Engineer: The target is nucleoside 2-deoxyribosyltransferase: MERSMILYLSGPITGVDNYQEIFRTARGRLAAMGYKVINPAEMIGVLHEGASYEDFLDIDLALLAKADVLVQLPDWEGSRGANRELGFALGTDKIVVSLDSLLGGGDDHGPAGDL

The starting nanobody, numbered sequentially along its chain: QVQLVESGGGSVQPGGSLRLSCVVSGYTFIISSGGWFRQVPGKGLEWVSGIRVSDGSTYYADSVKGRFTISQDNAKNTVYLQMNSLKPEDTAMYYCAAQVRDIVSGISGQYWGKGTQVTVSS

Predicted structure:
Amino acid sequence: MERSMILYLSGPITGVDNYQEIFRTARGRLAAMGYKVINPAEMIGVLHEGASYEDFLDIDLALLAKADVLVQLPDWEGSRGANRELGFALGTDKIVVSLDSLLGGGDDHGPAGDL
Amino acid sequence: QVQLVESGGGSVQPGGSLRLSCVVSGYTFIISSGGWFRQVPGKGLEWVSGIRVSDGSTYYADSVKGRFTISQDNAKNTVYLQMNSLKPEDTAMYYCAAQVRDIVSGISGQYWGKGTQVTVSS
């Protein structure tokens, strides 16, 4: 049975003061294009005050498990959490695409970098 | 080394059909998931369709549902996109993306093809 594709936003949170706005803006732009989007940054207030970094990562992986595509936000390369999510996505056969590719970064395309 | 090669693009009239193919090369590689994206010059990539081999799930953008069908042939390491009832709005460069697993090492990676042009004009 056909169903709509569900996107998951992956990107830096630790050390990024405005990460909630970055994630919210990305979700809004993708939703306006017709995508269904899981934004893990909206779940920050769900855990208790003593929750560990690993507790948040475990919640995020559970959310990612429900998605079909991992969308990489800018600056994901240095993020431990985003790299863990990438590993999970590759191990569970999810397609990975950058946000910039979806939003339009010019005439070039794809990781092959054909110029 | 892994290469993805798209083929099957071309020019057609509105209402016509095309079938795109995406072949992964290599003896130890298998496709575990595949997807098609398209791009009009000056715009971002638009996701079109996807298939996950492990559970047989297929996914479509709303703009192509009922007209396009994604499928996969494991024996040929190929993902297909059957495009029917084509419209001028479908004109774009179509790119294949695939997750490919090396059955010897067990390592997976995602790769992109160089694209195949589809042009729908009256």

Every structure and binding effect here is computed rather than measured.

For the first trial, I'm curious whether I103L+Q110I holds the target more firmly than the starting design does.

Analyst: No, less firmly, the predictions say. Both sit in CDR3, where I103 has no stable contact but Q110 rests against target I95 and V96 and hydrogen-bonds to V96's backbone. Isoleucine's side chain cannot make that bond, a possible cause, though the variant's placement is too uncertain to tell.

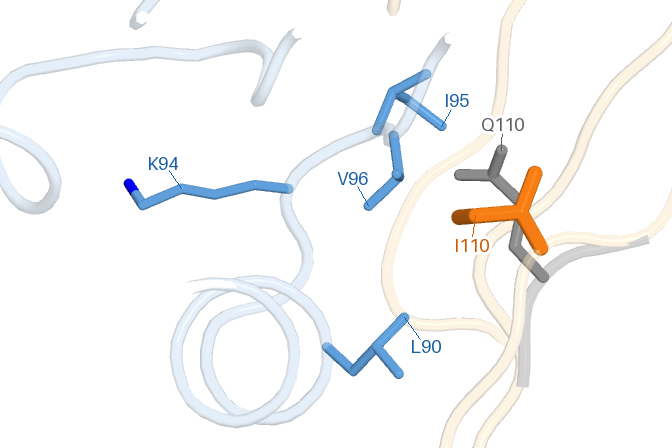
Q110I overlaid on the earlier pose near target I95 and V96, with the old side chain gray, the new orange and target residues blue. Each close-up shows one of several predicted models, with close polar atoms joined by dashes; the text follows the consensus of the predictions, so the two can differ.

Engineer: Claim: Q99N and the running best bind about equally. True or false?

Analyst: True, as modelled. The shorter CDR3 amide keeps the hydrogen bond to target K94's backbone but gives up packing against L90, D93 and K94, apparently at little cost. The starting design stays.

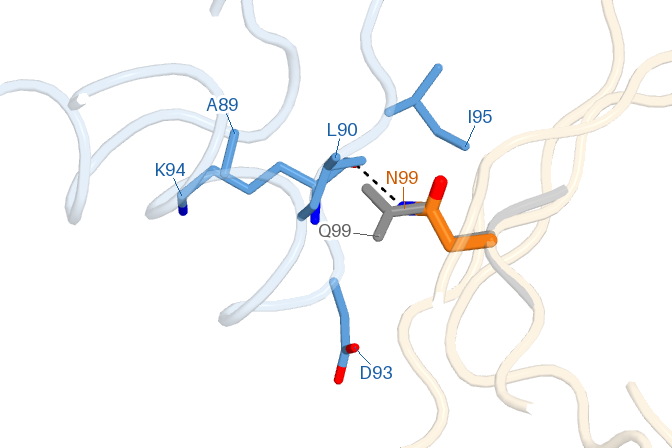
Q99N beside target L90, D93 and K94.

Engineer: Would you expect S33D+T58N to help engage the target?

Analyst: No, I expect it to hinder engagement. S33 in CDR1 hydrogen-bonds to target D93's backbone, while T58 in CDR2 only grazes M1 to R3. Aspartate beside D93 could be repelled, but no reliable pose emerges to show it.

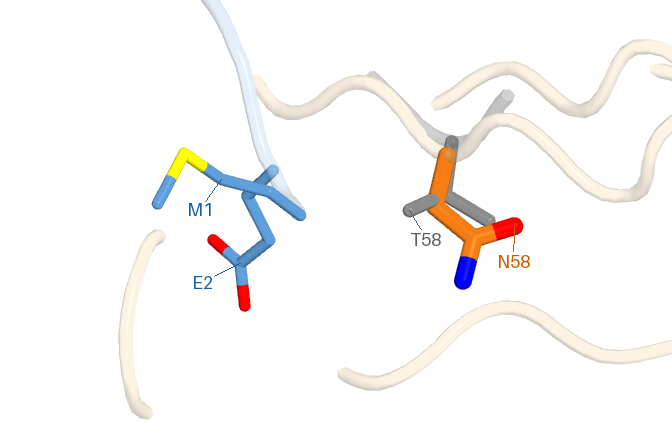
T58N overlaid on the earlier pose near target M1 and E2.

Engineer: Is S108P+Q110I worth synthesizing for tighter binding?

Analyst: No, it is predicted to bind worse, with no dependable placement. S108 in CDR3 only brushes target L90. Q110I again removes the amide that bonds to target V96, so suspicion grows, although it never appears alone.

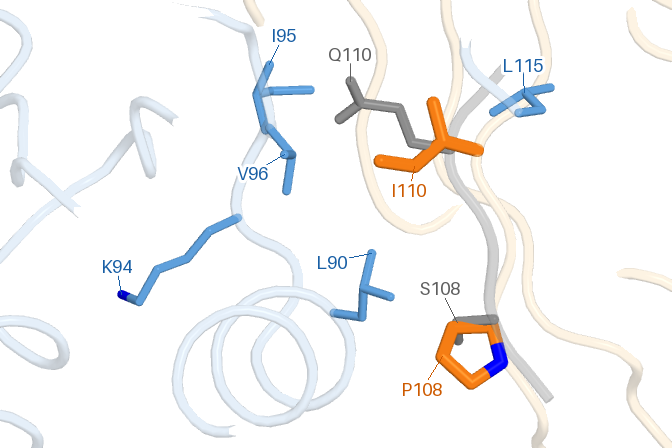
S108P+Q110I near target L90, I95 and V96.

Engineer: Does R52K+S57I compromise recognition?

Analyst: No, predicted recognition is about the same. In CDR2, lysine loses R52's salt bridge to target D68 and its packing on D93, but escapes the like charge of R3. I57 adds packing against target R3. These may cancel, and neither is kept.

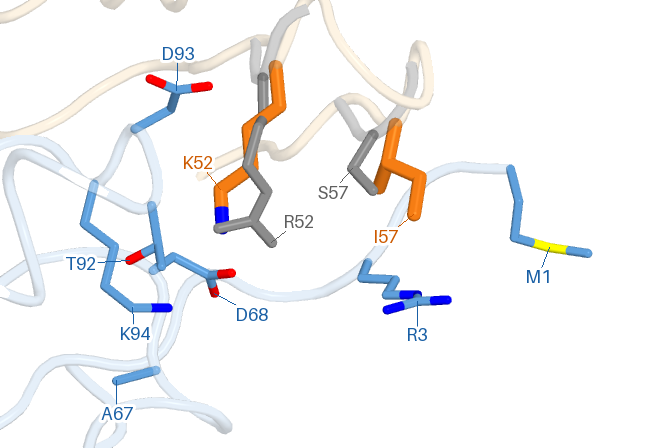
R52K+S57I near target R3, D68 and K94.

Engineer: Does S54K+S57H hold the target more firmly than the running best?

Analyst: No, about as firmly in the prediction. K54 in CDR2 loses serine's faint touch on target D93. H57 meets target M1 and R3, hydrogen-bonding to the latter, yet the pair brings no clear gain.

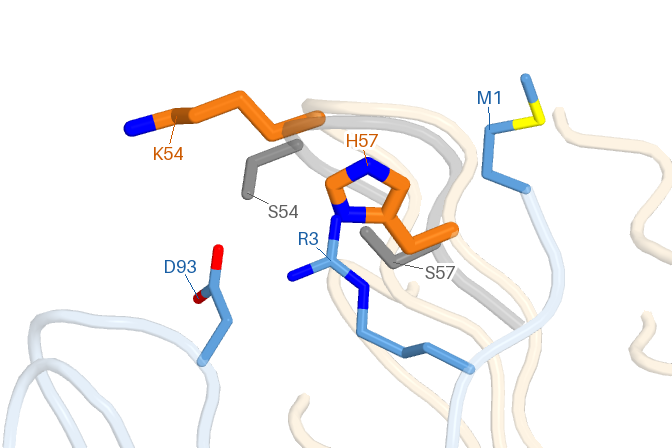
S54K+S57H near target M1, R3 and D93.

Engineer: Claim: S32V+S33Q and the running best bind about equally. True or false?

Analyst: False; predicted binding is worse. Both CDR1 serines hydrogen-bond to target D93. Valine has no hydroxyl to offer and glutamine is longer, so either might disturb that arrangement, but the pose is unresolved.

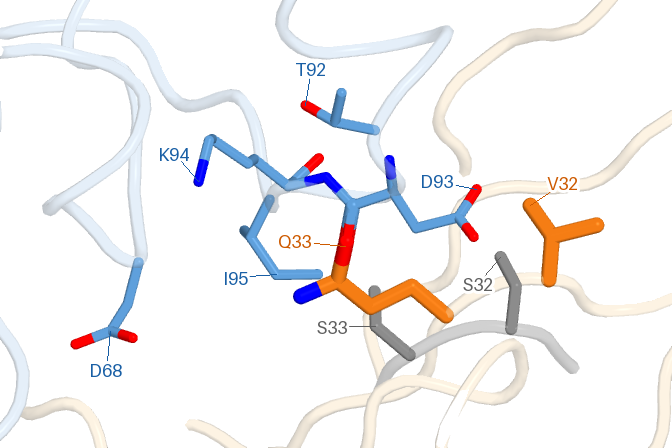
S32V+S33Q around target D93.

Engineer: Would you expect Y59N+Q99W to help?

Analyst: No, it is predicted to hinder engagement, and finds no convincing pose. It removes the CDR2 ring lying against target R3 and D68, and replaces the amide bonded to K94's backbone with a bulky indole. Either could be responsible.

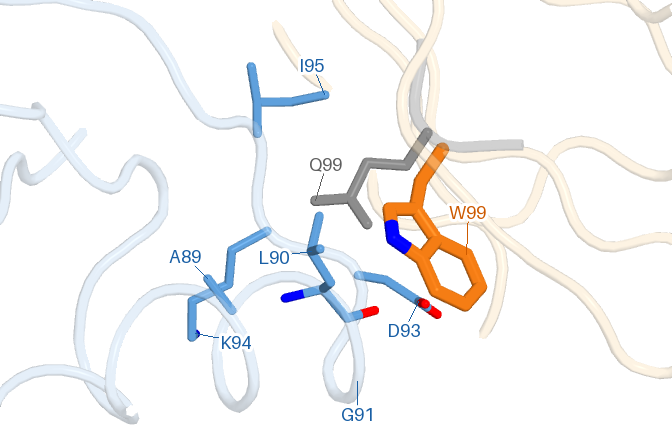
Q99W near target L90, D93 and K94.

Engineer: Is S32R+Q99W worth synthesizing?

Analyst: No, computed binding is worse, again without a trustworthy pose. Arginine could in principle pair with target D93, which S32 hydrogen-bonds. Q99W is shared with the previous trial, suggesting that tryptophan fits poorly beside target L90 and K94.

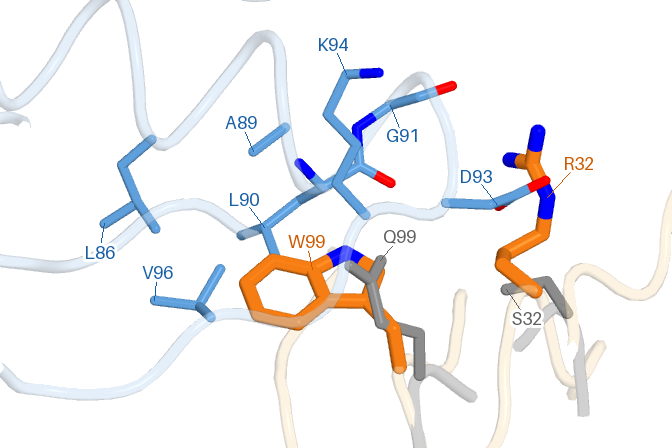
S32R+Q99W overlaid on the earlier pose near target L90, D93 and K94.

Engineer: Does G50F+Q99N compromise recognition?

Analyst: No, predicted recognition improves, and this becomes the running best. Glycine 50 in CDR2 has no lasting contact, whereas phenylalanine lies against hydrophobic target M5 and I95. N99 keeps the bond to K94's backbone. Binder residues 110 to 112 also gain contacts with target D114 and L115, though binder K65 loses its bond to target S4. Since Q99N alone changes little, I infer that the added ring drives the gain.

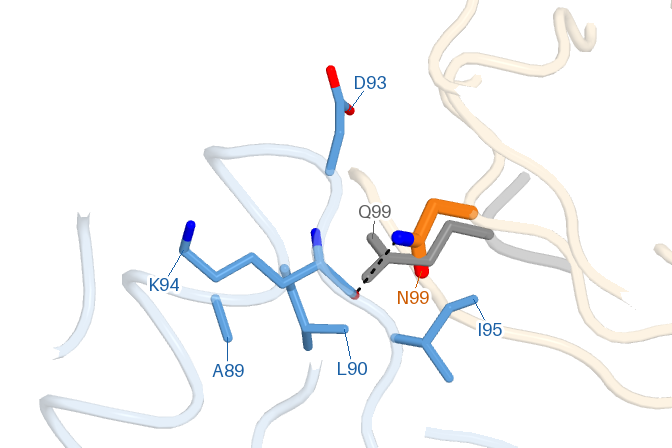
Q99N beside target D93, K94 and I95.

Engineer: I'd like your view on whether S33Y+N99K holds the target more firmly than this running best.

Analyst: No, less firmly, by computation. Y33 packs along target D93 to I95 and bonds to K94's backbone instead of D93's. K99 trades its K94 bond for one to L90's backbone and a salt bridge with D93. But binder Q110 and Y111 lose contacts with target L115 and D114, which may outweigh those additions.

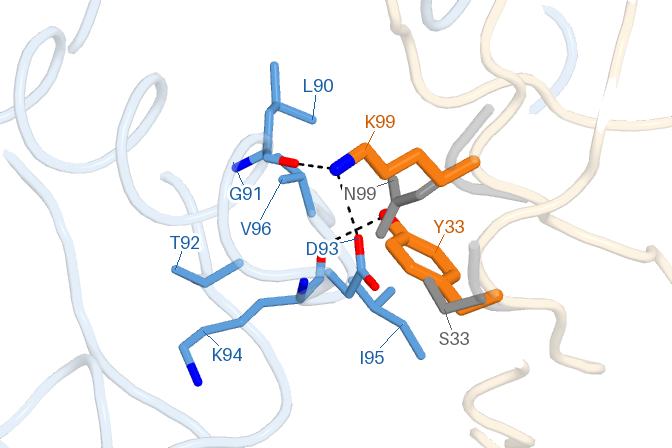
S33Y+N99K near target L90, D93 and K94.

Engineer: Claim: N99D+Y111L and the running best bind about equally. True or false?

Analyst: False; the variant is modelled to bind worse. D99 retains the bond to target K94 but puts negative charge beside D93. L111 in CDR3 loses tyrosine's packing against target D114, and neighboring backbone bonds to D114 and L115 disappear. Repulsion and a loosened grip could both contribute.

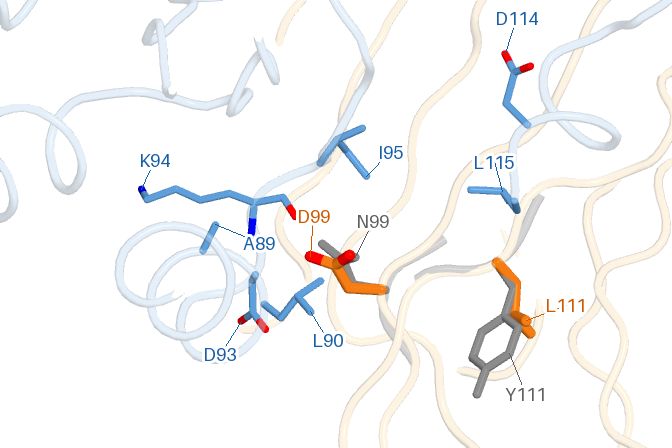
N99D+Y111L near target D93, D114 and L115.

Engineer: Would you expect N99T+Q110W to help?

Analyst: No, I expect weaker engagement. T99 and W110 still bond to the backbones of target K94 and V96, with T99 leaning on L90 instead of D93. However, backbone bonds from binder 110 and 112 to target L115 and D114 vanish, perhaps the costlier change.

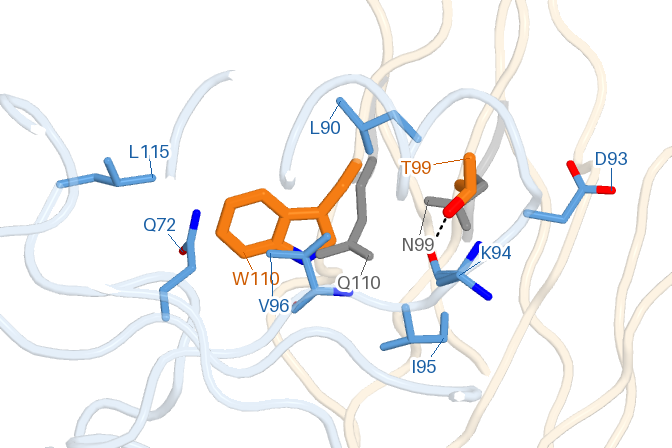
N99T+Q110W near target K94, V96 and L115.

Engineer: Is S54H worth synthesizing?

Analyst: Probably not; predicted binding looks unchanged. Serine hardly reaches target D93 and histidine makes no persistent contact, so this position seems peripheral.

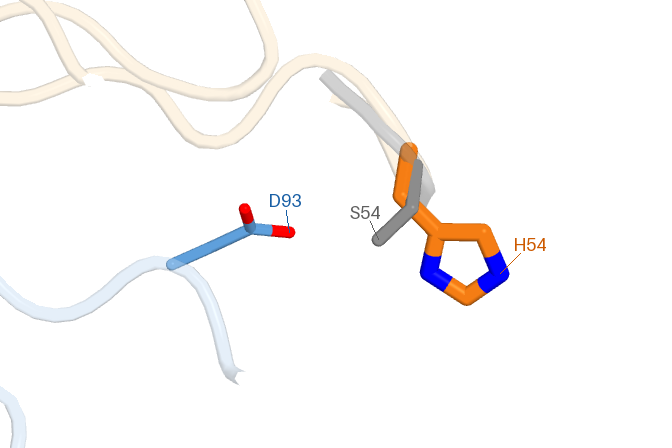
S54H near target D93.

Engineer: Does S33T+D102S compromise recognition?

Analyst: No, it improves in the prediction, giving a new running best. T33 preserves the hydrogen bond to target D93's backbone and now packs against I95, plausibly through its extra methyl. Binder S108 settles against target L90, while binder Y59 loses packing on D68. CDR3 position 102 has no steady contact either way, but removing negative charge might help, so credit cannot be divided.

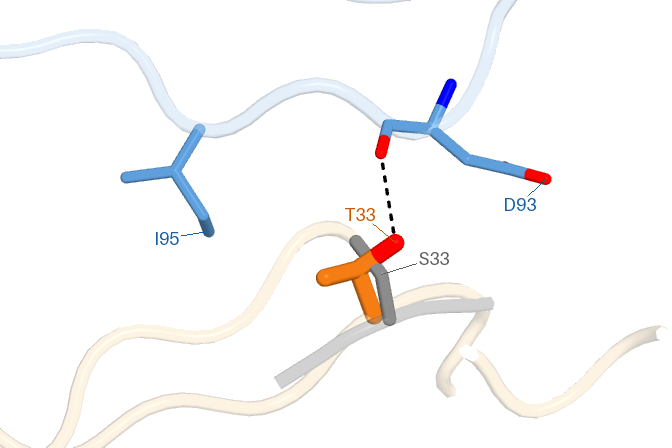
S33T beside target D93 and I95.

Engineer: I'm curious whether S54F+Q110R holds the target more firmly than the running best.

Analyst: No, far less firmly as predicted, with no credible pose. Position 54 has tolerated other substitutions, so I suspect Q110R, which puts a long, charged side chain against hydrophobic target I95 and V96. Phenylalanine's part remains unknown.

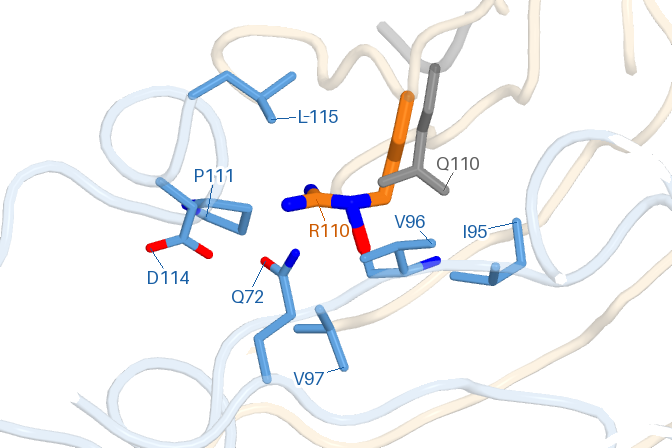
Q110R near target I95, V96 and L115.

Engineer: Claim: S32R and the running best bind about equally. True or false?

Analyst: False; predicted binding is far better, and S32R is carried forward. Serine's hydrogen bond to target D93 becomes a salt bridge with added packing, which suits an acidic partner. Binder S57 and T58 also gain hydrogen bonds to target R3 and M1. The earlier loss with S32R therefore probably reflects Q99W, though the background differs too.

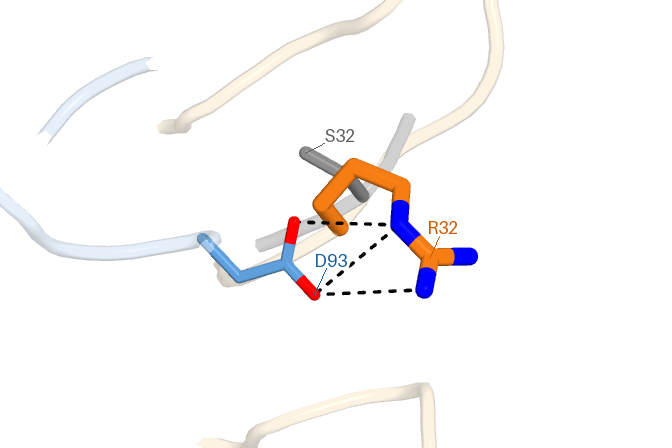
S32R beside target D93.

Engineer: Would you expect G109W+Y111W to help?

Analyst: No, it is predicted to hinder engagement. In CDR3, W109 merely skims target L90, and W111 loses most of tyrosine's contact with D114. Binder Y59 gains a bond to target R3, but Q110 loses its backbone bond to L115. The extra bulk seems to buy no useful packing.

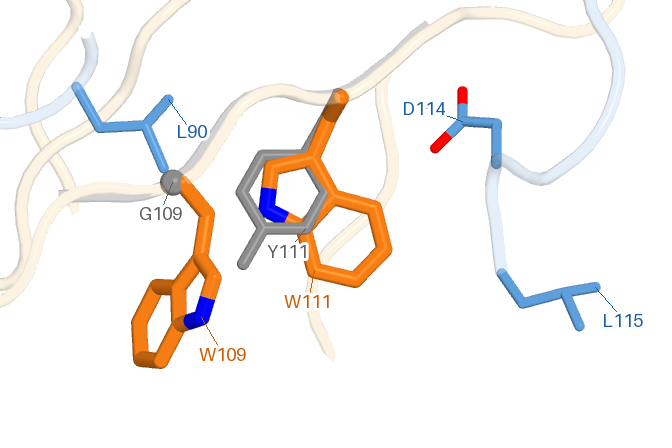
G109W+Y111W near target L90, D114 and L115.

Engineer: Which design is best overall?

Analyst: The one carrying S32R+S33T+G50F+Q99N+D102S, predicted to bind far better than the start, with a confidently modelled interface: QVQLVESGGGSVQPGGSLRLSCVVSGYTFIIRTGGWFRQVPGKGLEWVSFIRVSDGSTYYADSVKGRFTISQDNAKNTVYLQMNSLKPEDTAMYYCAANVRSIVSGISGQYWGKGTQVTVSS

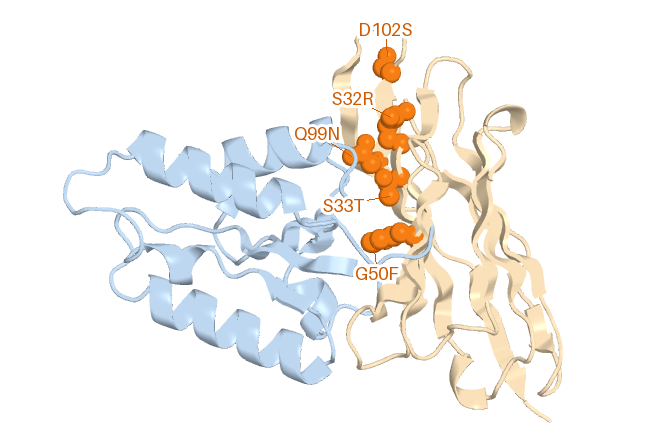
The final complex, target pale blue and binder pale orange, with substituted side chains as orange spheres.

Engineer: What does this target want from a binder?

Analyst: The predictions favor positive charge around target D93, supplied by binder R32 and R101, with small polar T33 and N99 bonding to the nearby target backbone. They favor an aromatic ring at binder 50 against target M5, V69 and I95, flanked by framework F37 and W47. Binder D55 and S57 to Y59 hold the target's N-terminus around R3, while Q110, Y111 and W112 hold target V96, D114 and L115.

They disfavor acidic side chains beside target D93, tryptophan at binder 99, and replacing binder Q110 or Y111, although those warnings all come from paired substitutions. Extra contacts at binder 57 offer no evident benefit, and new ones elsewhere seem a poor trade when the hold on the target's C-terminus loosens.